The target was UPF0250 protein NCTC13315_01625 from Legionellaceae.

Target sequence: MTDKPLIEFPCDFPIKIIGTYSVTFNQDITAIILKHFPKTDASNISYKQSEHGNYAAITATVYPTCQQELDALYQELTQYPGMKMVL

Starting nanobody (VHH), numbered sequentially along the chain: QVQLVESGGALVQPGGSLRLSCAASGFTSSIKSVRWYRQAPGKEREWVAGILSFNGFTSYEDSVEGRFTISRDDARNTVYLQMNSLKPEDTAVYYCAASDSLAFHLEANYWGQGTQVTVSS

Predicted structure:
Amino acid sequence: MTDKPLIEFPCDFPIKIIGTYSVTFNQDITAIILKHFPKTDASNISYKQSEHGNYAAITATVYPTCQQELDALYQELTQYPGMKMVL
Amino acid sequence: QVQLVESGGALVQPGGSLRLSCAASGFTSSIKSVRWYRQAPGKEREWVAGILSFNGFTSYEDSVEGRFTISRDDARNTVYLQMNSLKPEDTAVYYCAASDSLAFHLEANYWGQGTQVTVSS
């Protein structure tokens, strides 16, 4: 089925990031997001921790103008030690 | 063009294991991620697992985490999905897909024809 709209840039792109909890995880991941997308509204970045405290989750919405900008963020995030999922 | 061929689907009892294969051929240098999706009867296709080409990073949907393992054999240009502790709710057609993006949420560019996995007693 090919009736779905293609993603067109620029767009608001929600991203969910899950990794092993550490005391620096939230600040490190937030810094990476803002490095690639400095216009991101930091007040709208949400932070959660798993029920048992082993994982941290961050939700943000970024505004990529092309696929290459998005891929650059994903490349850095997936190299972060303890990263588990970037959606 | 990239062609993907899945194999390994079968009928298996609950608690069993299967390994699916996804062989890639053609112009594969642009592929940045390979993913497995599945579609159960009457349901929408859902993402199951993915692997990134440049660093081997893997990610899994919550319901399969700890039971399924995605892996890659670079020499054979093949991606595997090892499925352990299979449950009846894992019954679906499994699709291999490839994308020129690292983002698993972006739609994949190339799709295989699918392989049927049936888990029943």

All structures and binding effects described here were predicted by computation, not measured.

## Trial 1: K32Y

K32Y versus the starting design, the initial baseline, gave a large predicted binding advantage to the baseline. K32 in CDR1 had formed a salt bridge with target D71, which uncharged tyrosine cannot reproduce. The variant could not be placed reliably on the target, so lost charge and added bulk both remained possible causes.

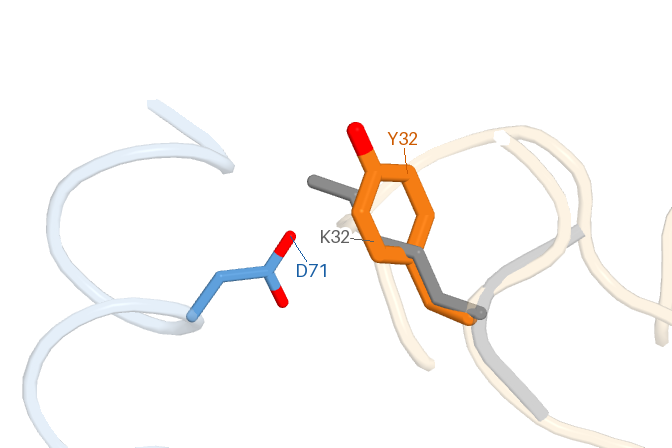
K32Y overlaid on the baseline pose near target D71, with the old side chain in gray, the new one in orange and the target in blue. In every panel, a dashed line is a polar contact in that particular model; only those that persist from model to model count as bonds in the text.

## Trial 2: N55T

With N55T, engagement of the target was predicted to be impaired. N55 in CDR2 had hydrogen-bonded to target T78. No dependable pose emerged, but branched threonine may have fitted this loop position less well than asparagine.

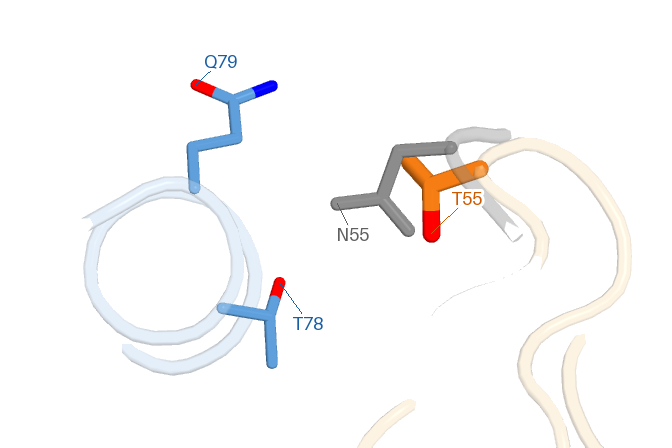
N55T beside target T78 and Q79.

## Trial 3: D100K

D100K was expected to match the baseline as a binder and was not retained. This CDR3 residue hydrogen-bonded to target Q67 through its backbone both before and after, which probably explained the tolerance of a reversed charge.

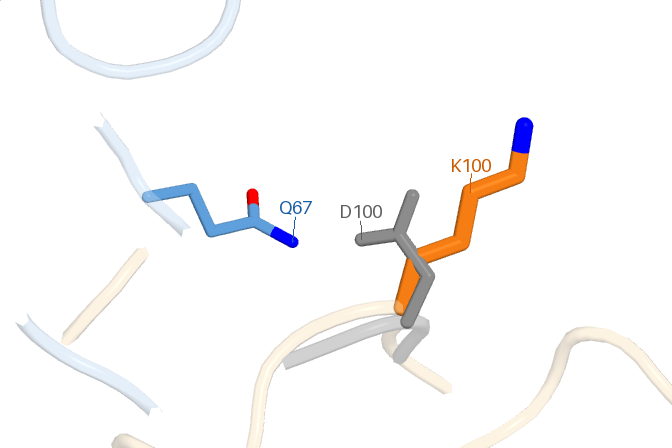
D100K beside target Q67.

## Trial 4: F57Q

The F57Q variant was modelled to bind far less tightly than the baseline. F57 in CDR2 had rested against target T78, M83, K84 and M85. The variant's placement was uncertain, but a flexible amide was presumably a poor substitute for a ring on this methionine-rich patch.

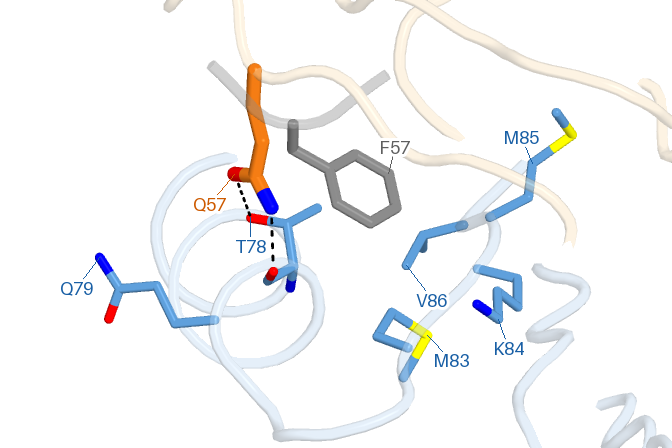
F57Q with target T78, Q79 and M83 to V86.

## Trial 5: F57I

Between F57I and the baseline, predicted binding strongly favored the baseline. Isoleucine kept the position nonpolar yet yielded no reliable pose, suggesting that the patch around target M85 needed the reach and flat face of phenylalanine.

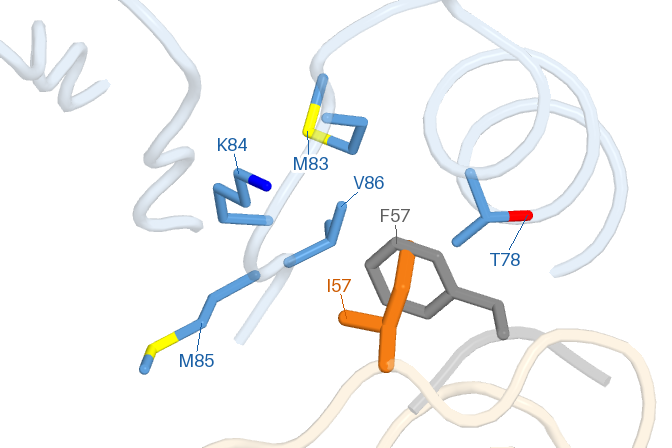
F57I with target T78 and M83 to V86.

## Trial 6: D100N

When the binder took on D100N, its predicted engagement was preserved, and the baseline stayed unchanged. The backbone hydrogen bond to target Q67 persisted, as with lysine, again implying that side-chain charge mattered little here.

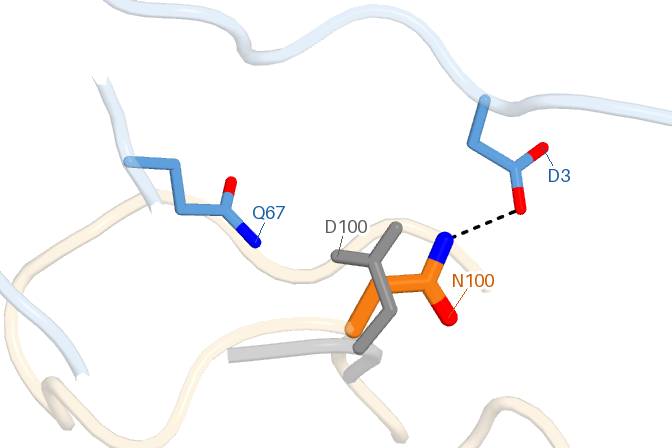
D100N with target D3 and Q67.

## Trial 7: N55G

N55G left the baseline as much the better predicted binder. Glycine removed the side chain that had bonded to target T78 and may also have loosened CDR2, although no trustworthy pose was available to check this.

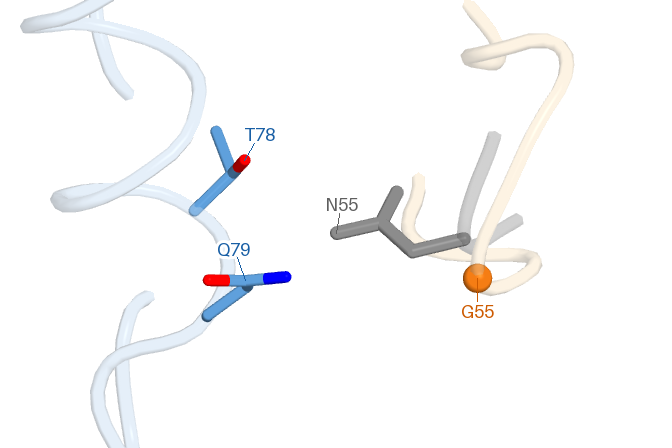
N55G overlaid on the baseline pose near target T78 and Q79.

## Trial 8: L102D

The L102D complex was computed to be far weaker than the baseline complex. L102 in CDR3 had lain against target helix residues D71, Y74 and Q75, with a backbone hydrogen bond to D71. The new contacts were unresolved, but aspartate probably sacrificed nonpolar packing and brought a repelling charge near target D71.

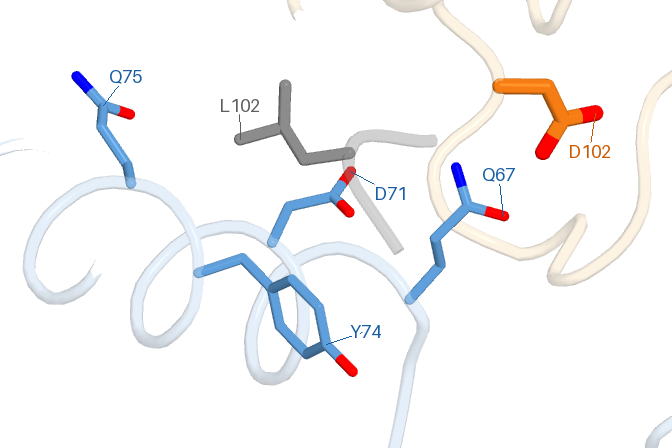
L102D overlaid on the baseline pose near target Q67, D71, Y74 and Q75.

## Trial 9: F57E

F57E versus the baseline put the baseline far ahead in predicted binding. The variant had no well-defined placement. Glutamate likely lost the ring's packing around target M83 and M85 and added the cost of burying a charge.

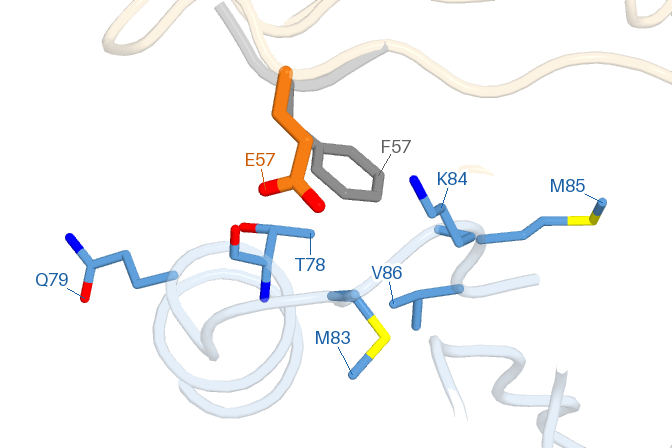
F57E overlaid on the baseline pose near target T78, Q79 and M83 to V86.

## Trial 10: S59R

With S59R, engagement was expected to be severely impaired. The small S59 in CDR2 had sat against target M85. Long, charged arginine may have been hard to accommodate beside this strand, though the complex could not be modelled with confidence.

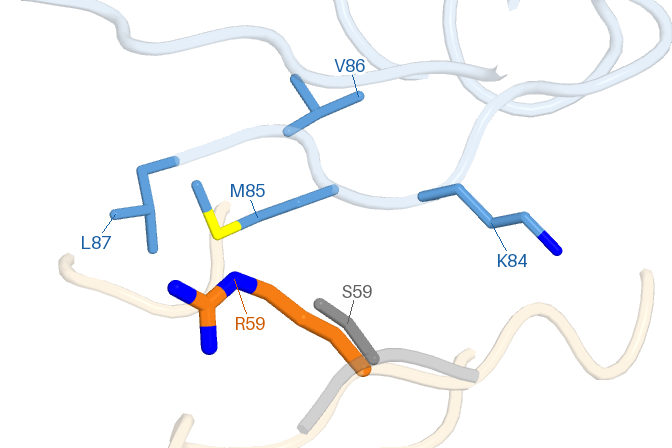
S59R with target K84 to L87.

## Trial 11: L52N

After L52N, the baseline remained the better predicted binder. L52 in CDR2 had contacted target T78. The variant's pose was doubtful, but polar asparagine plausibly offered less to the threonine methyl group than leucine did.

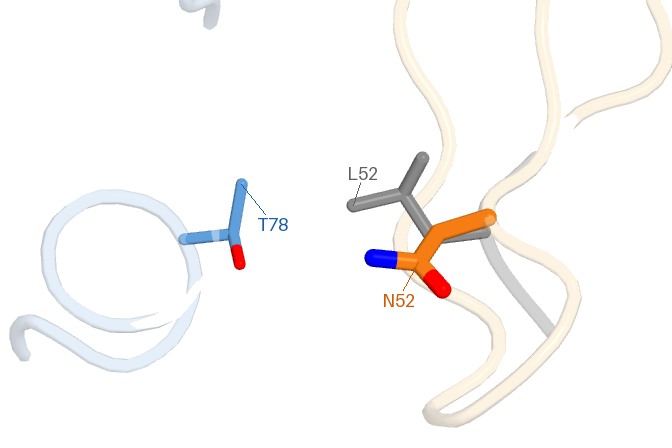
L52N beside target T78.

## Trial 12: F57Y

The F57Y variant was predicted to bind less tightly than the baseline, though the loss was smaller than with glutamine, isoleucine or glutamate. Its contacts could not be assigned. The ring may have kept some fit to the patch around target M85, with the added hydroxyl poorly tolerated.

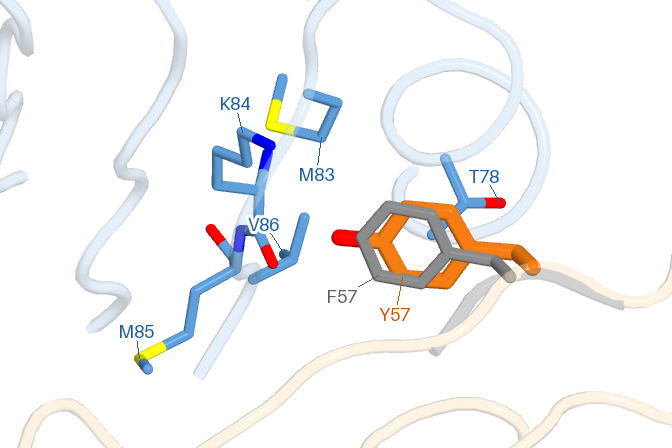
F57Y with target T78 and M83 to V86.

## Trial 13: N55D

Comparing N55D with the baseline gave the baseline a large advantage in computed binding. Aspartate resembles asparagine in shape but is charged and lacks a side-chain hydrogen-bond donor. Either difference could have mattered near target T78, and no reliable pose distinguished them.

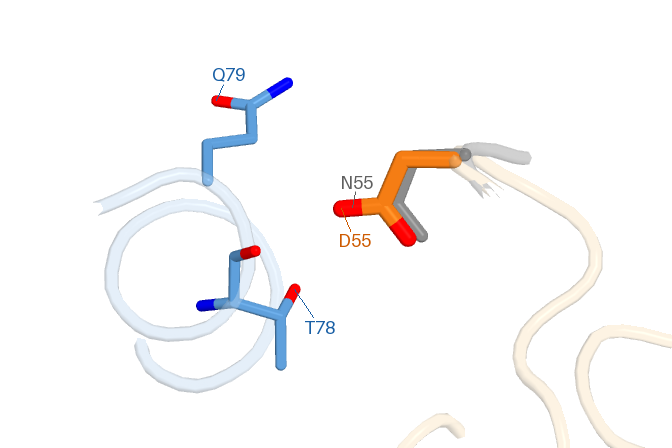
N55D overlaid on the baseline pose near target T78 and Q79.

## Trial 14: A103V

When the binder took on A103V, its predicted engagement was enhanced, and the variant became the baseline. A103 in CDR3 had touched only target Y74, whereas valine also reached F13 and L70. Its extra methyl groups apparently filled a hydrophobic space between the target's helix and strand.

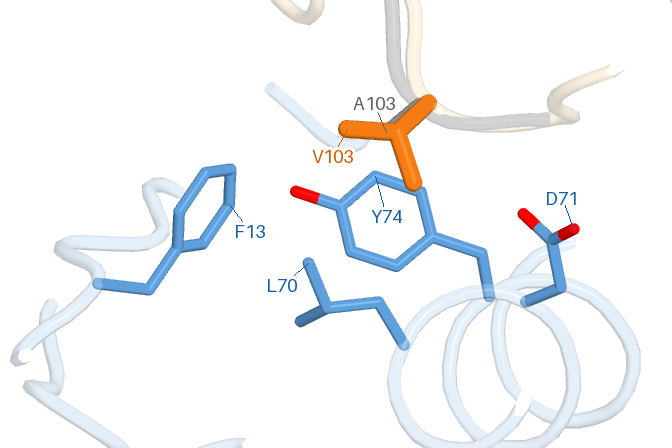
A103V with target F13, L70, D71 and Y74.

## Trial 15: H105L

Adding H105L was predicted to outperform the A103V baseline, and both replacements were carried forward. Histidine and leucine at this CDR3 position each contacted target L87, while binder E107 lost its contact with target K4. These contacts did not explain the gain, although removing a polar ring from nonpolar surroundings may have helped.

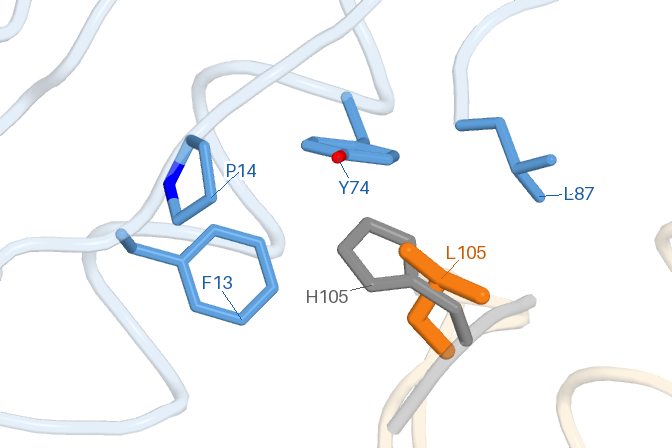
H105L with target F13, P14, Y74 and L87.

## Trial 16: S59F

The S59F complex was modelled as less tight than that of the A103V/H105L baseline. There, S59 had touched target M85 and hydrogen-bonded to the backbone of K84. Phenylalanine contacted target T78, M85 and V86, and binder K32 regained its salt bridge with D71, but the hydrogen bond disappeared. Together with S59R, this suggested a preference for a small polar residue.

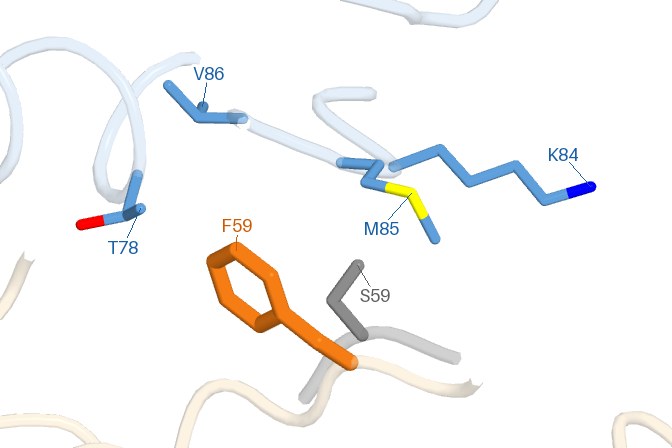
S59F with target T78 and K84 to V86.

## Trial 17: N55Q

N55Q versus the baseline favored the baseline by a wide margin in predicted binding. N55 by now only grazed target T78 and Q79. Glutamine hydrogen-bonded to T78, but neighboring binder F54 lost its packing against target Q75 and Q79. The longer side chain may have disturbed the loop's fit, outweighing the bond.

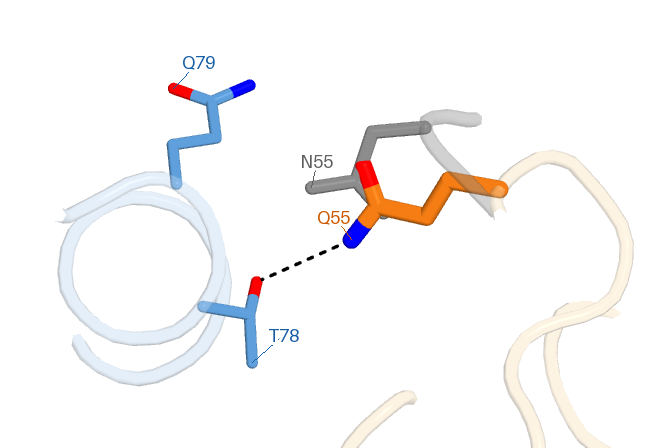
N55Q beside target T78 and Q79.

## Trial 18: F104Y

With F104Y, engagement was expected to be preserved, and the replacement was not kept. Either ring at this CDR3 position lay against target L87. Binder K32 gained a salt bridge with target D71, and binder W47 and L105 reached target M85 and F13, respectively, without evident benefit.

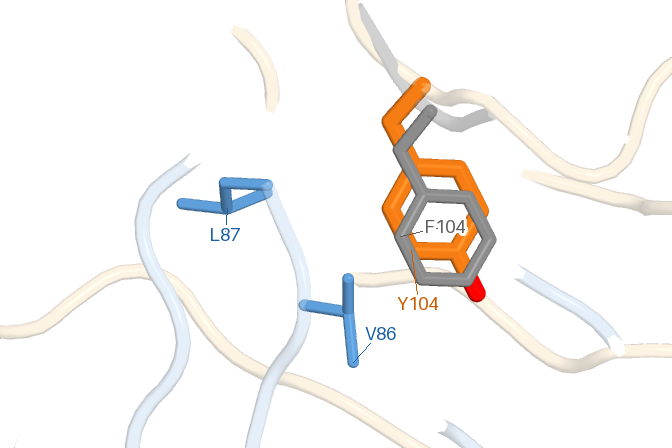
F104Y beside target V86 and L87.

## Trial 19: L105G

L105G was predicted to match the baseline, which kept its leucine. Glycine scarcely reached target F13 and L87, and binder F104 lost contact with L87, while binder W47 and L106 gained contacts with target M85 and L70, respectively. These shifts may have compensated, or the benefit of H105L may have come mainly from removing histidine.

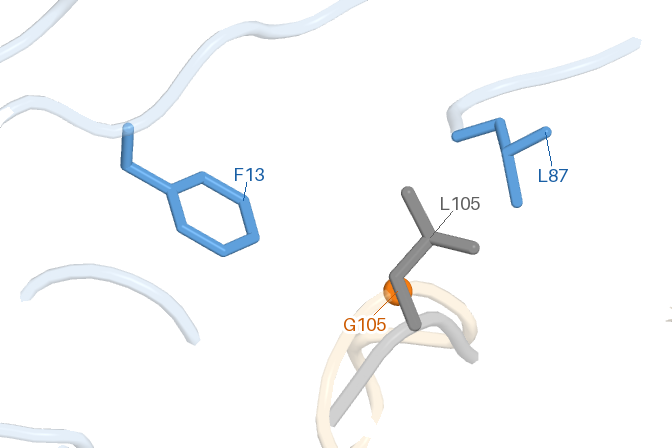
L105G with target F13 and L87.

## Final design and target preferences

The best design was A103V/H105L. It was predicted to bind far better than the start, with moderate confidence in the modelled interface.

Final sequence: QVQLVESGGALVQPGGSLRLSCAASGFTSSIKSVRWYRQAPGKEREWVAGILSFNGFTSYEDSVEGRFTISRDDARNTVYLQMNSLKPEDTAVYYCAASDSLVFLLEANYWGQGTQVTVSS

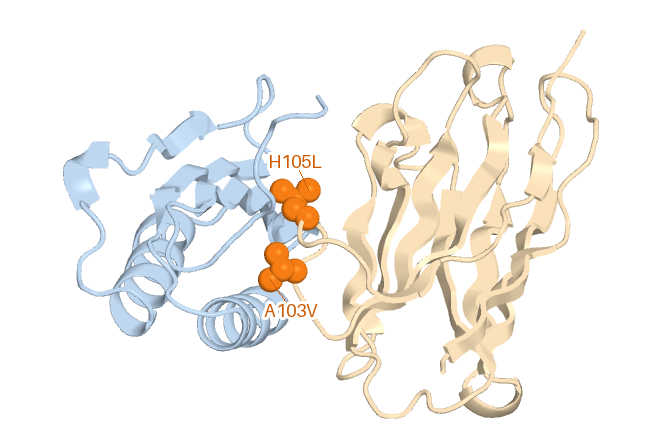
The final complex, with the target in pale blue, the binder in pale orange and the A103V/H105L side chains as orange spheres.

The predictions favored a largely nonpolar CDR3, with L102 against the target helix and V103 reaching target F13, L70 and Y74. Aspartate at binder position 102 was strongly disfavored. Leucine or glycine was preferred to histidine at 105, position 104 accepted phenylalanine or tyrosine, and position 100 tolerated changes of charge. Binder W47, F54, S101 and L106 also lined the interface but were not varied.

In CDR2, the predictions favored phenylalanine at 57 on the patch around target M83 and M85, leucine at 52 against T78, asparagine at 55, and serine at 59 beside the K84 backbone. In CDR1, lysine at 32 was much preferred to tyrosine, although its salt bridge was absent from the final model. The changes predicted to weaken CDR2 binding, and so to be avoided, were removing or hydroxylating the ring at 57, adding polarity at 52, altering the size, shape or charge at 55, and adding bulk at 59.